# Side-chain swaps in a minibinder against a plant autophagy-related protein

The target was an autophagy-related protein from Pentapetalae.

Target sequence: MLERRQAEATRIREKYPDRIPVIVEKAERSDIPDIDKKKYLVPADLTVGQFVYVVRKRIKLSAEKAIFIFVKNILPPTAAMMSAIYEENKDEDGFLYMTYSGENTFGSF

Starting binder sequence: NQEIRENIEDLKEMAELGREFIKLAKRELALAIARAKANGYTKKDVARVAQAKIQLKNLKIRTAKDDRQYKRELAQYKREAAAQ

In silico complex, binder last:
């Protein structure tokens, strides 16, 4: 599993150096719908806010419901570049993991 | 062969995601123009409109490149498979 993901991330970064490999997952025990697509090859020059906007549309929640997207249990700044978030937070397998929840207190326990 | 199929799928997904970002960039440009009009076309607002136009242009170029490459590689893969 880890070796396979490491190889995939290396291939993507070598072949598409302007893209960030991202996996978006639902927080455990959240009652919001699962996203139908988990893996994204995201342009590195977009902001977090731009990517989050697209993710929110794909979750298909009602307009009044809040969605919070976390990196390592912290809300990333919406103005941050995806490339900066990736370099600071990439996993050992080479992917950036982002977790979404209906609650702003992810991992407060 | 597995790697070839995965690469083709990556290109397809990059083009599809690019189309979503184009939709967002169009909305952001429209909002930037509306704000500029409401504020009387300040230097800041004019600059924001110009930046939104550049981002939209770059996304369109990138997405079209990915889509062309996807179609090219898919067609070549299908031709090679049919020749087997």
């Amino acid at each position: 599993m880890l070796e396979r993901r490491q190889a995939e991330a290396t291939r993507i970064r070598e072949k598409y150096p302007d893209r960030i490999p991202v996996i978006v997952e639902k927080a455990e025990r959240s009652d919001i719908p699962d996203i139908d697509k988990k893996k994204y090859l995201v342009p590195a020059d977009l902001t977090v806010g731009q990517f989050v906007y697209v993710v929110r549309k794909r979750i298909k929640l009602s307009a009044e419901k809040a969605i919070f997207i976390f990196v390592k249990n912290i809300l990333p700044p919406t103005a941050a570049m995806m490339s900066a978030i990736y370099e600071e937070n990439k996993d050992e397998d080479g992917f950036l993991y982002m977790t979404y929840s209906g609650e702003n207190t992810f991992g407060s326990f | 062969n597995q790697e070839i199929r995965e690469n083709i799928e990556d290109l397809k997904e990059m083009a599809e995601l690019g189309r979503e970002f184009i939709k967002l960039a169009k909305r952001e440009l429209a909002l930037a123009i509306a704000r500029a009009k409401a504020n009387g076309y300040t230097k800041k607002d004019v600059a924001r409109v110009a930046q939104a136009k550049i981002q939209l242009k770059n996304l369109k170029i990138r997405t079209a490149k990915d889509d062309r490459q996807y179609k090219r590689e898919l067609a070549q893969y299908k031709r090679e498979a049919a020749a087997q």

All structures and outcomes were predicted computationally, and none was tested in the laboratory.

## 1. L24->M/Q55->D/D66->I

The starting binder served as the first template, the design to which swaps were applied. Its L24, in helix 1, lay against target Q50 and Y53; in helix 2, Q55 hydrogen-bonded to target Q50 and D66 formed a salt bridge with target R19.

The modelled interface deteriorated. The binder shifted, leaving I66 against target P43 and neither M24 nor D55 with a stable partner. The lost polar contacts may have mattered, but no single swap could be blamed.

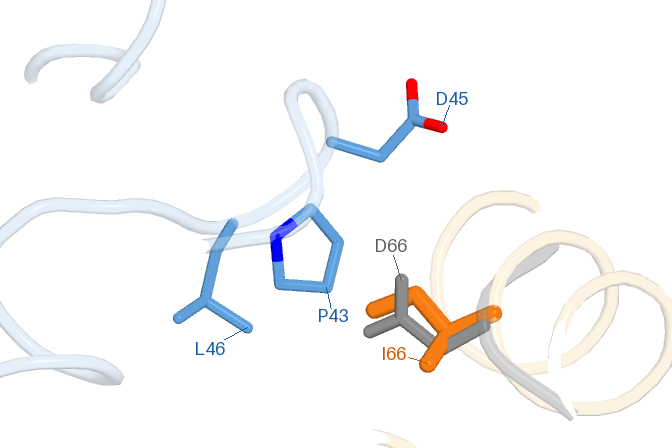
D66->I near target P43, D45 and L46, binders superposed, with the old side chain gray, the new one orange and target residues blue. Throughout, dashed lines are the polar contacts of just the one model drawn; the discussion ignores those that don't recur across predictions.

## 2. L17->N/E20->Y/F21->H

Along helix 1, L17 touched target Y40 and V42, E20 touched target V54, and F21 sat among target P43, L46, F51 and V54.

These swaps caused the modelled interface to deteriorate. In an altered pose, N17, Y20 and H21 met target V54, Y53, and Q50 plus Y53, respectively. Histidine was plausibly too polar for the hydrophobic pocket.

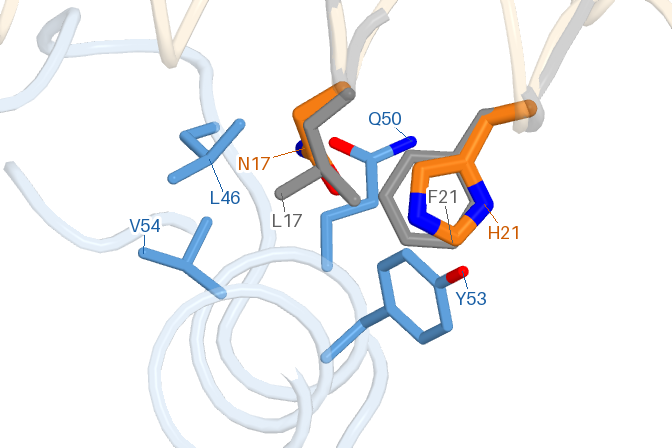
F21->H/L17->N near target L46, Q50, Y53 and V54, binders superposed.

## 3. E3->Y/M14->I/R62->W

In helix 1, E3 grazed target R11, while M14 rested on target Y16, R19 and L41. In helix 2, R62 paired with target D18 and D45 beside the like-charged R19.

The modelled interface deteriorated sharply. The binder could not be placed reliably, so no contacts were available to explain the loss.

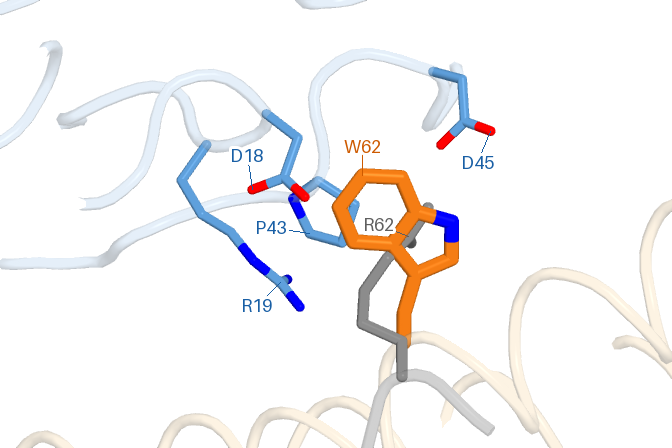
R62->W with target D18, R19, P43 and D45.

## 4. F21->Y/L24->A/E28->N

Binder F21 occupied the hydrophobic pocket, L24 touched target Q50 and Y53, and E28, a turn further along, hydrogen-bonded to target Q50.

The modelled interface improved, and this variant became the template. Y21 kept the pocket contacts and added a hydrogen bond to the backbone of target L41. A24 retained both neighbours, N28 rested against target Q50, and binder R27 gained contact with target Y53. The tyrosine hydroxyl was a likely contributor, though this variant did not isolate it.

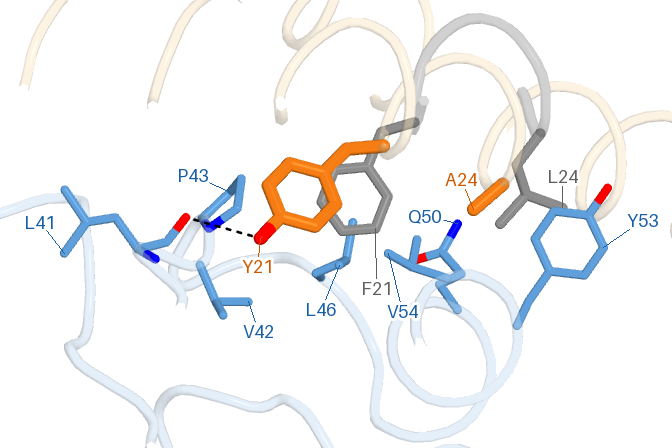
F21->Y/L24->A with target L41, P43, L46, Q50 and Y53.

## 5. L17->V/Y21->F/R27->K

In helix 1, L17 now touched target K37 and Y40, Y21 bonded to target L41 from the pocket, and R27 leaned on target Y53.

The modelled interface was essentially unchanged in quality, and the template was kept. The binder nevertheless moved: V17 met target Y53 and V54, F21 met target Q50 and Y53, and K27 had no lasting partner. The contacts did not explain the tie.

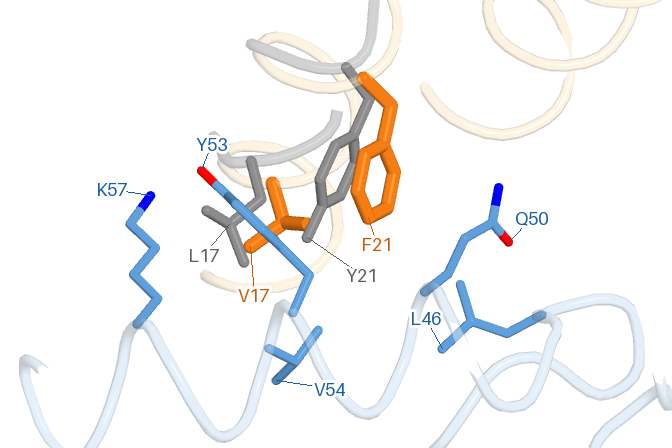
Y21->F/L17->V near target Q50, Y53 and V54, binders superposed.

## 6. R27->K

Binder R27, which lay against target Y53, was swapped alone.

Despite the conserved charge, the modelled interface deteriorated. K27 only brushed target Y53, suggesting that packing against the ring mattered more than positive charge.

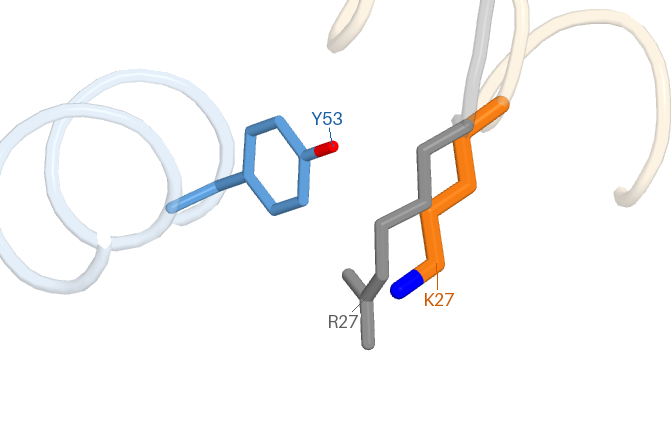
R27->K beside target Y53.

## 7. A24->M

Binder A24 sat against target Q50 and Y53.

A large deterioration of the modelled interface followed. The pose changed and M24 found no stable contact, as in variant 1. Because leucine had fitted here, methionine's length or shape was a likelier problem than bulk alone.

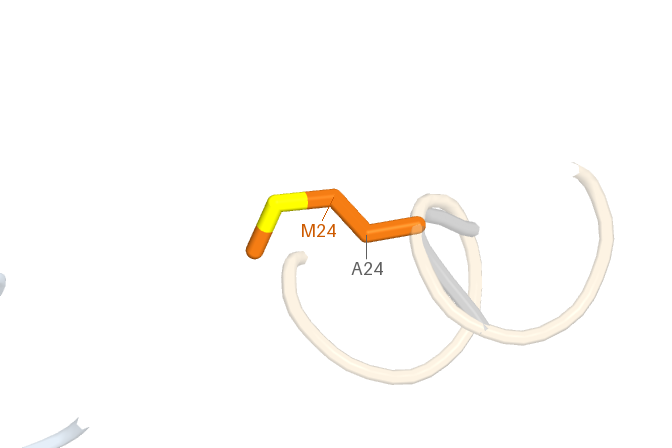
A24->M, binders superposed, with no target residue close enough to draw.

## 8. E20->M

Binder E20 touched target V54 and, in this template, formed a salt bridge with target R58.

The modelled interface deteriorated markedly. M20 lay against target V54 and K57 but could not form a salt bridge. An acidic side chain probably suited this basic edge better.

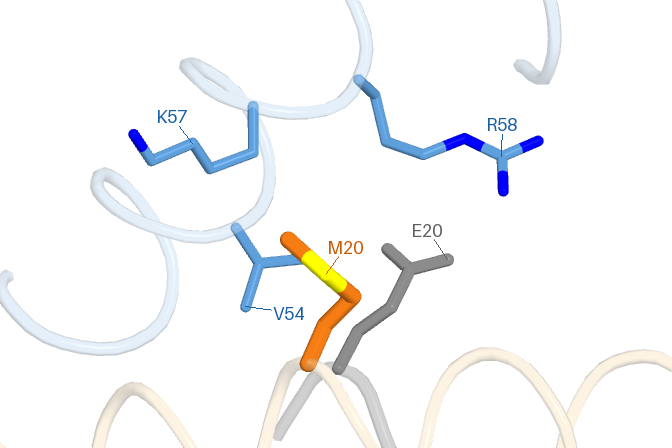
E20->M with target V54, K57 and R58.

## 9. L17->Q

Binder L17 rested on target K37 and Y40, alongside a target strand.

This swap improved the modelled interface and was carried forward. Q17 still touched target Y40 and hydrogen-bonded to the backbone of target K39 and L41. Its amide, both donor and acceptor, apparently satisfied backbone groups that leucine could not.

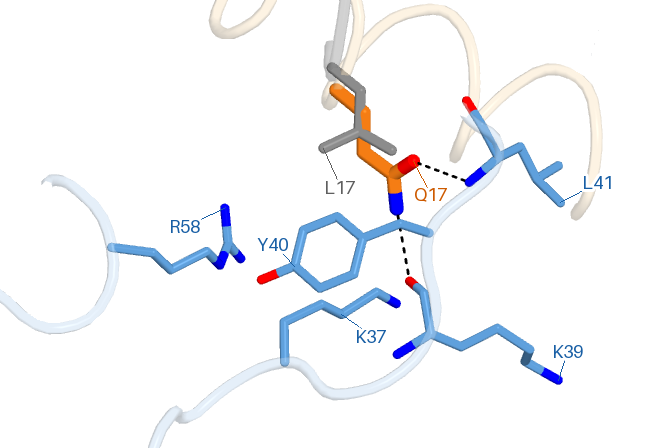
L17->Q with target K37, K39, Y40 and L41.

## 10. Q55->D

From helix 2, Q55 hydrogen-bonded to target Q50 and the backbone of target D45.

The modelled interface deteriorated, and D55 made no persistent contact. Aspartate was probably too short, lacked a hydrogen-bond donor and may have been repelled by target D45.

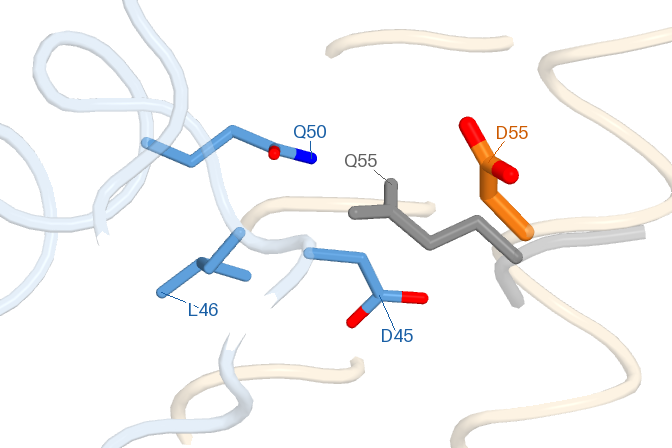
Q55->D with target D45, L46 and Q50.

## 11. Y21->F

Binder Y21 filled the pocket while bonding to the backbone of target L41.

Without the hydroxyl, the modelled interface deteriorated. F21 preserved most of the packing but lost the bond, supporting a role for tyrosine in the gain of variant 4.

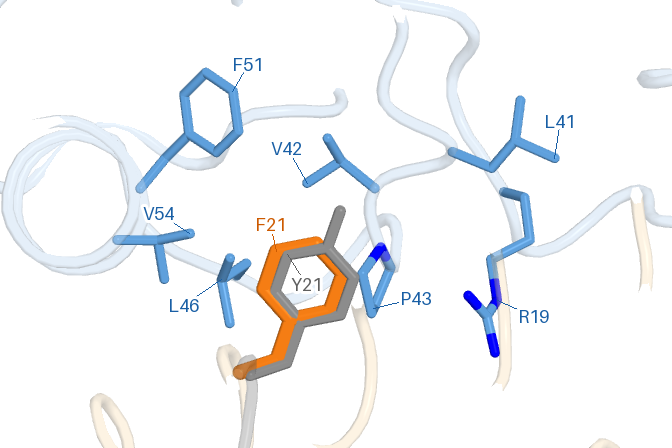
Y21->F with target L41, V42, P43, L46, F51 and V54.

## 12. D10->S/N28->F/L59->K

In helix 1, D10 paired with target R11 and N28 touched target Q50; in helix 2, L59 touched target P43.

The modelled interface held roughly level, so the template stayed. S10 hydrogen-bonded to target R11, F28 covered target G49 and Q50, and K59 formed a salt bridge with target D45. Hydrogen bonds lost by binder N7 and Q55 may have offset these contacts.

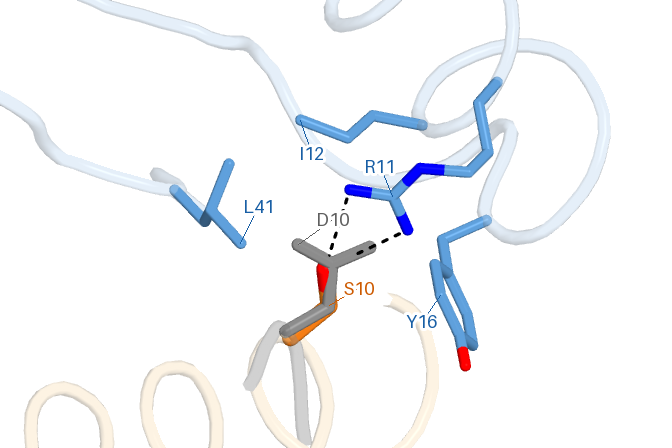
D10->S with target R11, I12, Y16 and L41.

## 13. D66->Y

Binder D66, in helix 2, formed a salt bridge with target R19.

With tyrosine there, the modelled interface improved, giving a new template. Y66 lay against target loop residues Y16 and D18 and hydrogen-bonded to the latter. Broader packing with a polar tip seemingly outweighed the lost charge pair.

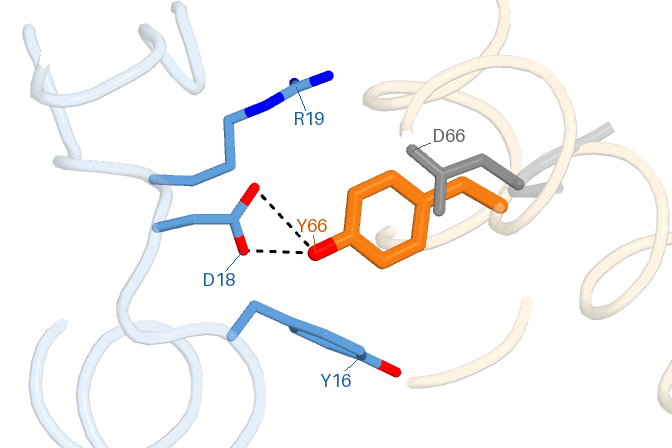
D66->Y with target Y16, D18 and R19.

## 14. E13->D

Binder E13, in helix 1, paired with target K37.

The modelled interface showed no clear change, and the swap was not retained. D13 kept the salt bridge, presumably because the flexible lysine accommodated either length.

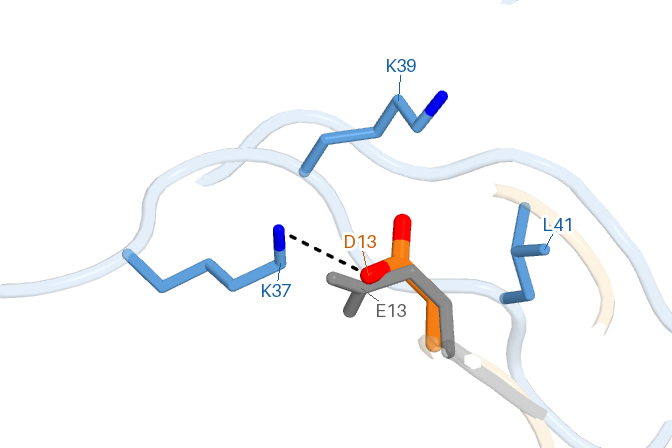
E13->D with target K37, K39 and L41.

## 15. Q17->V

Binder Q17 bonded to the backbone of target K39 and L41 and touched target Y40.

Here the modelled interface deteriorated. The binder moved, bringing V17 against target Q50, Y53 and V54. Both variants with valine here changed pose, suggesting that this short, nonpolar side chain could not hold the helix beside the strand.

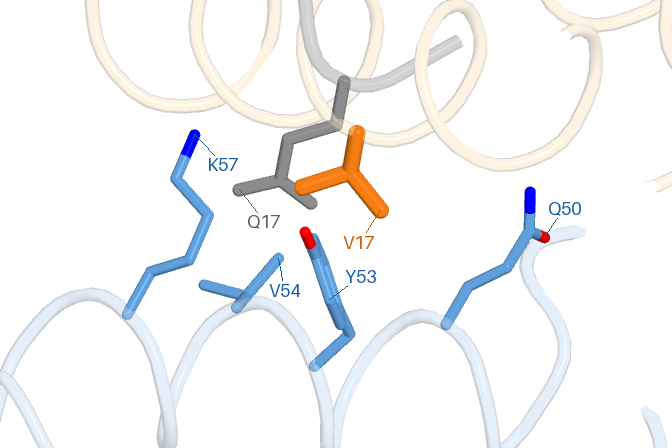
Q17->V near target Q50, Y53, V54 and K57, binders superposed.

## 16. N7->D/R27->I/R62->S

Binder N7, early in helix 1, hydrogen-bonded to target Y16, while R27 touched target Y53 and R62 touched target D18.

The modelled interface remained comparable, and the template stood. D7 formed salt bridges with target R11 and K15, I27 maintained packing on target Y53, and S62 hydrogen-bonded to target R19. The new contacts may simply have balanced the old.

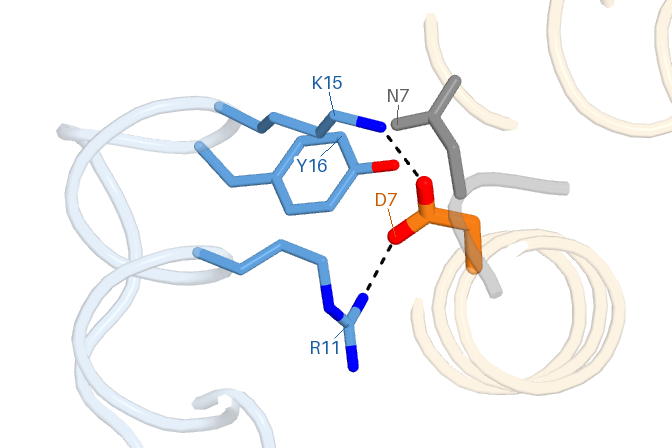
N7->D with target R11, K15 and Y16.

## 17. K23->P

Binder K23, within helix 1, made only glancing contact with target Y53.

The modelled interface deteriorated severely. The pose changed and P23 had no steady partner. Proline lacks a backbone amide hydrogen and probably distorted the main contact helix.

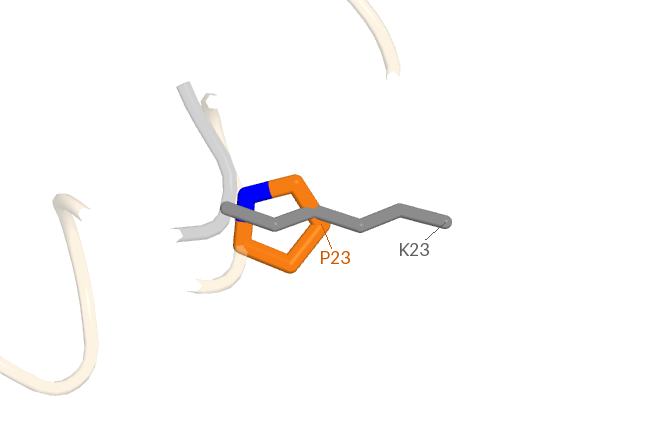
K23->P, binders superposed, with no target residue close enough to draw.

## Final design and target preferences

Variant 13 was the best design, carrying L17->Q/F21->Y/L24->A/E28->N/D66->Y. Its modelled interface was greatly improved over the start and was predicted with confidence.

Final binder sequence: NQEIRENIEDLKEMAEQGREYIKAAKRNLALAIARAKANGYTKKDVARVAQAKIQLKNLKIRTAKYDRQYKRELAQYKREAAAQ

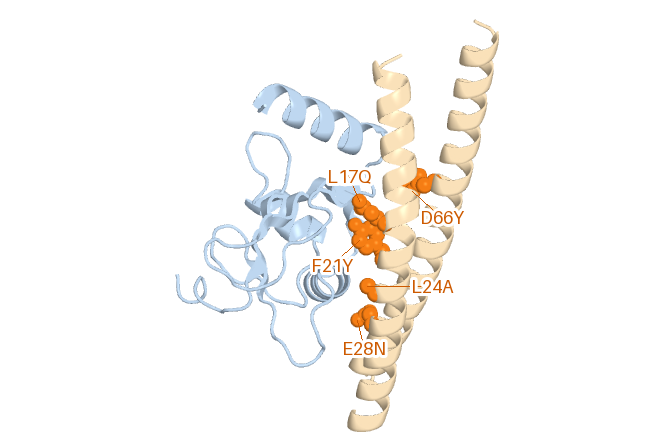
The final complex, with the target pale blue, the binder pale orange and side chains that differ from the start as orange spheres.

The predictions favored side chains that combined packing with hydrogen bonding: tyrosine at binder position 21 in the hydrophobic pocket, glutamine at 17 along the target's K39–L41 backbone, and tyrosine at 66 against target Y16 and D18. They also favored glutamine at 55, glutamate at 20 and a residue at 27 able to pack against target Y53. Alanine sufficed at 24, and either acid served at 13. Binder positions 7, 10, 28, 59 and 62 accepted alternatives, although only combined swaps tested them.

The predictions disfavored proline within helix 1, methionine at 20 or 24, and single swaps that removed hydrogen bonds to the target backbone from positions 17, 21 or 55.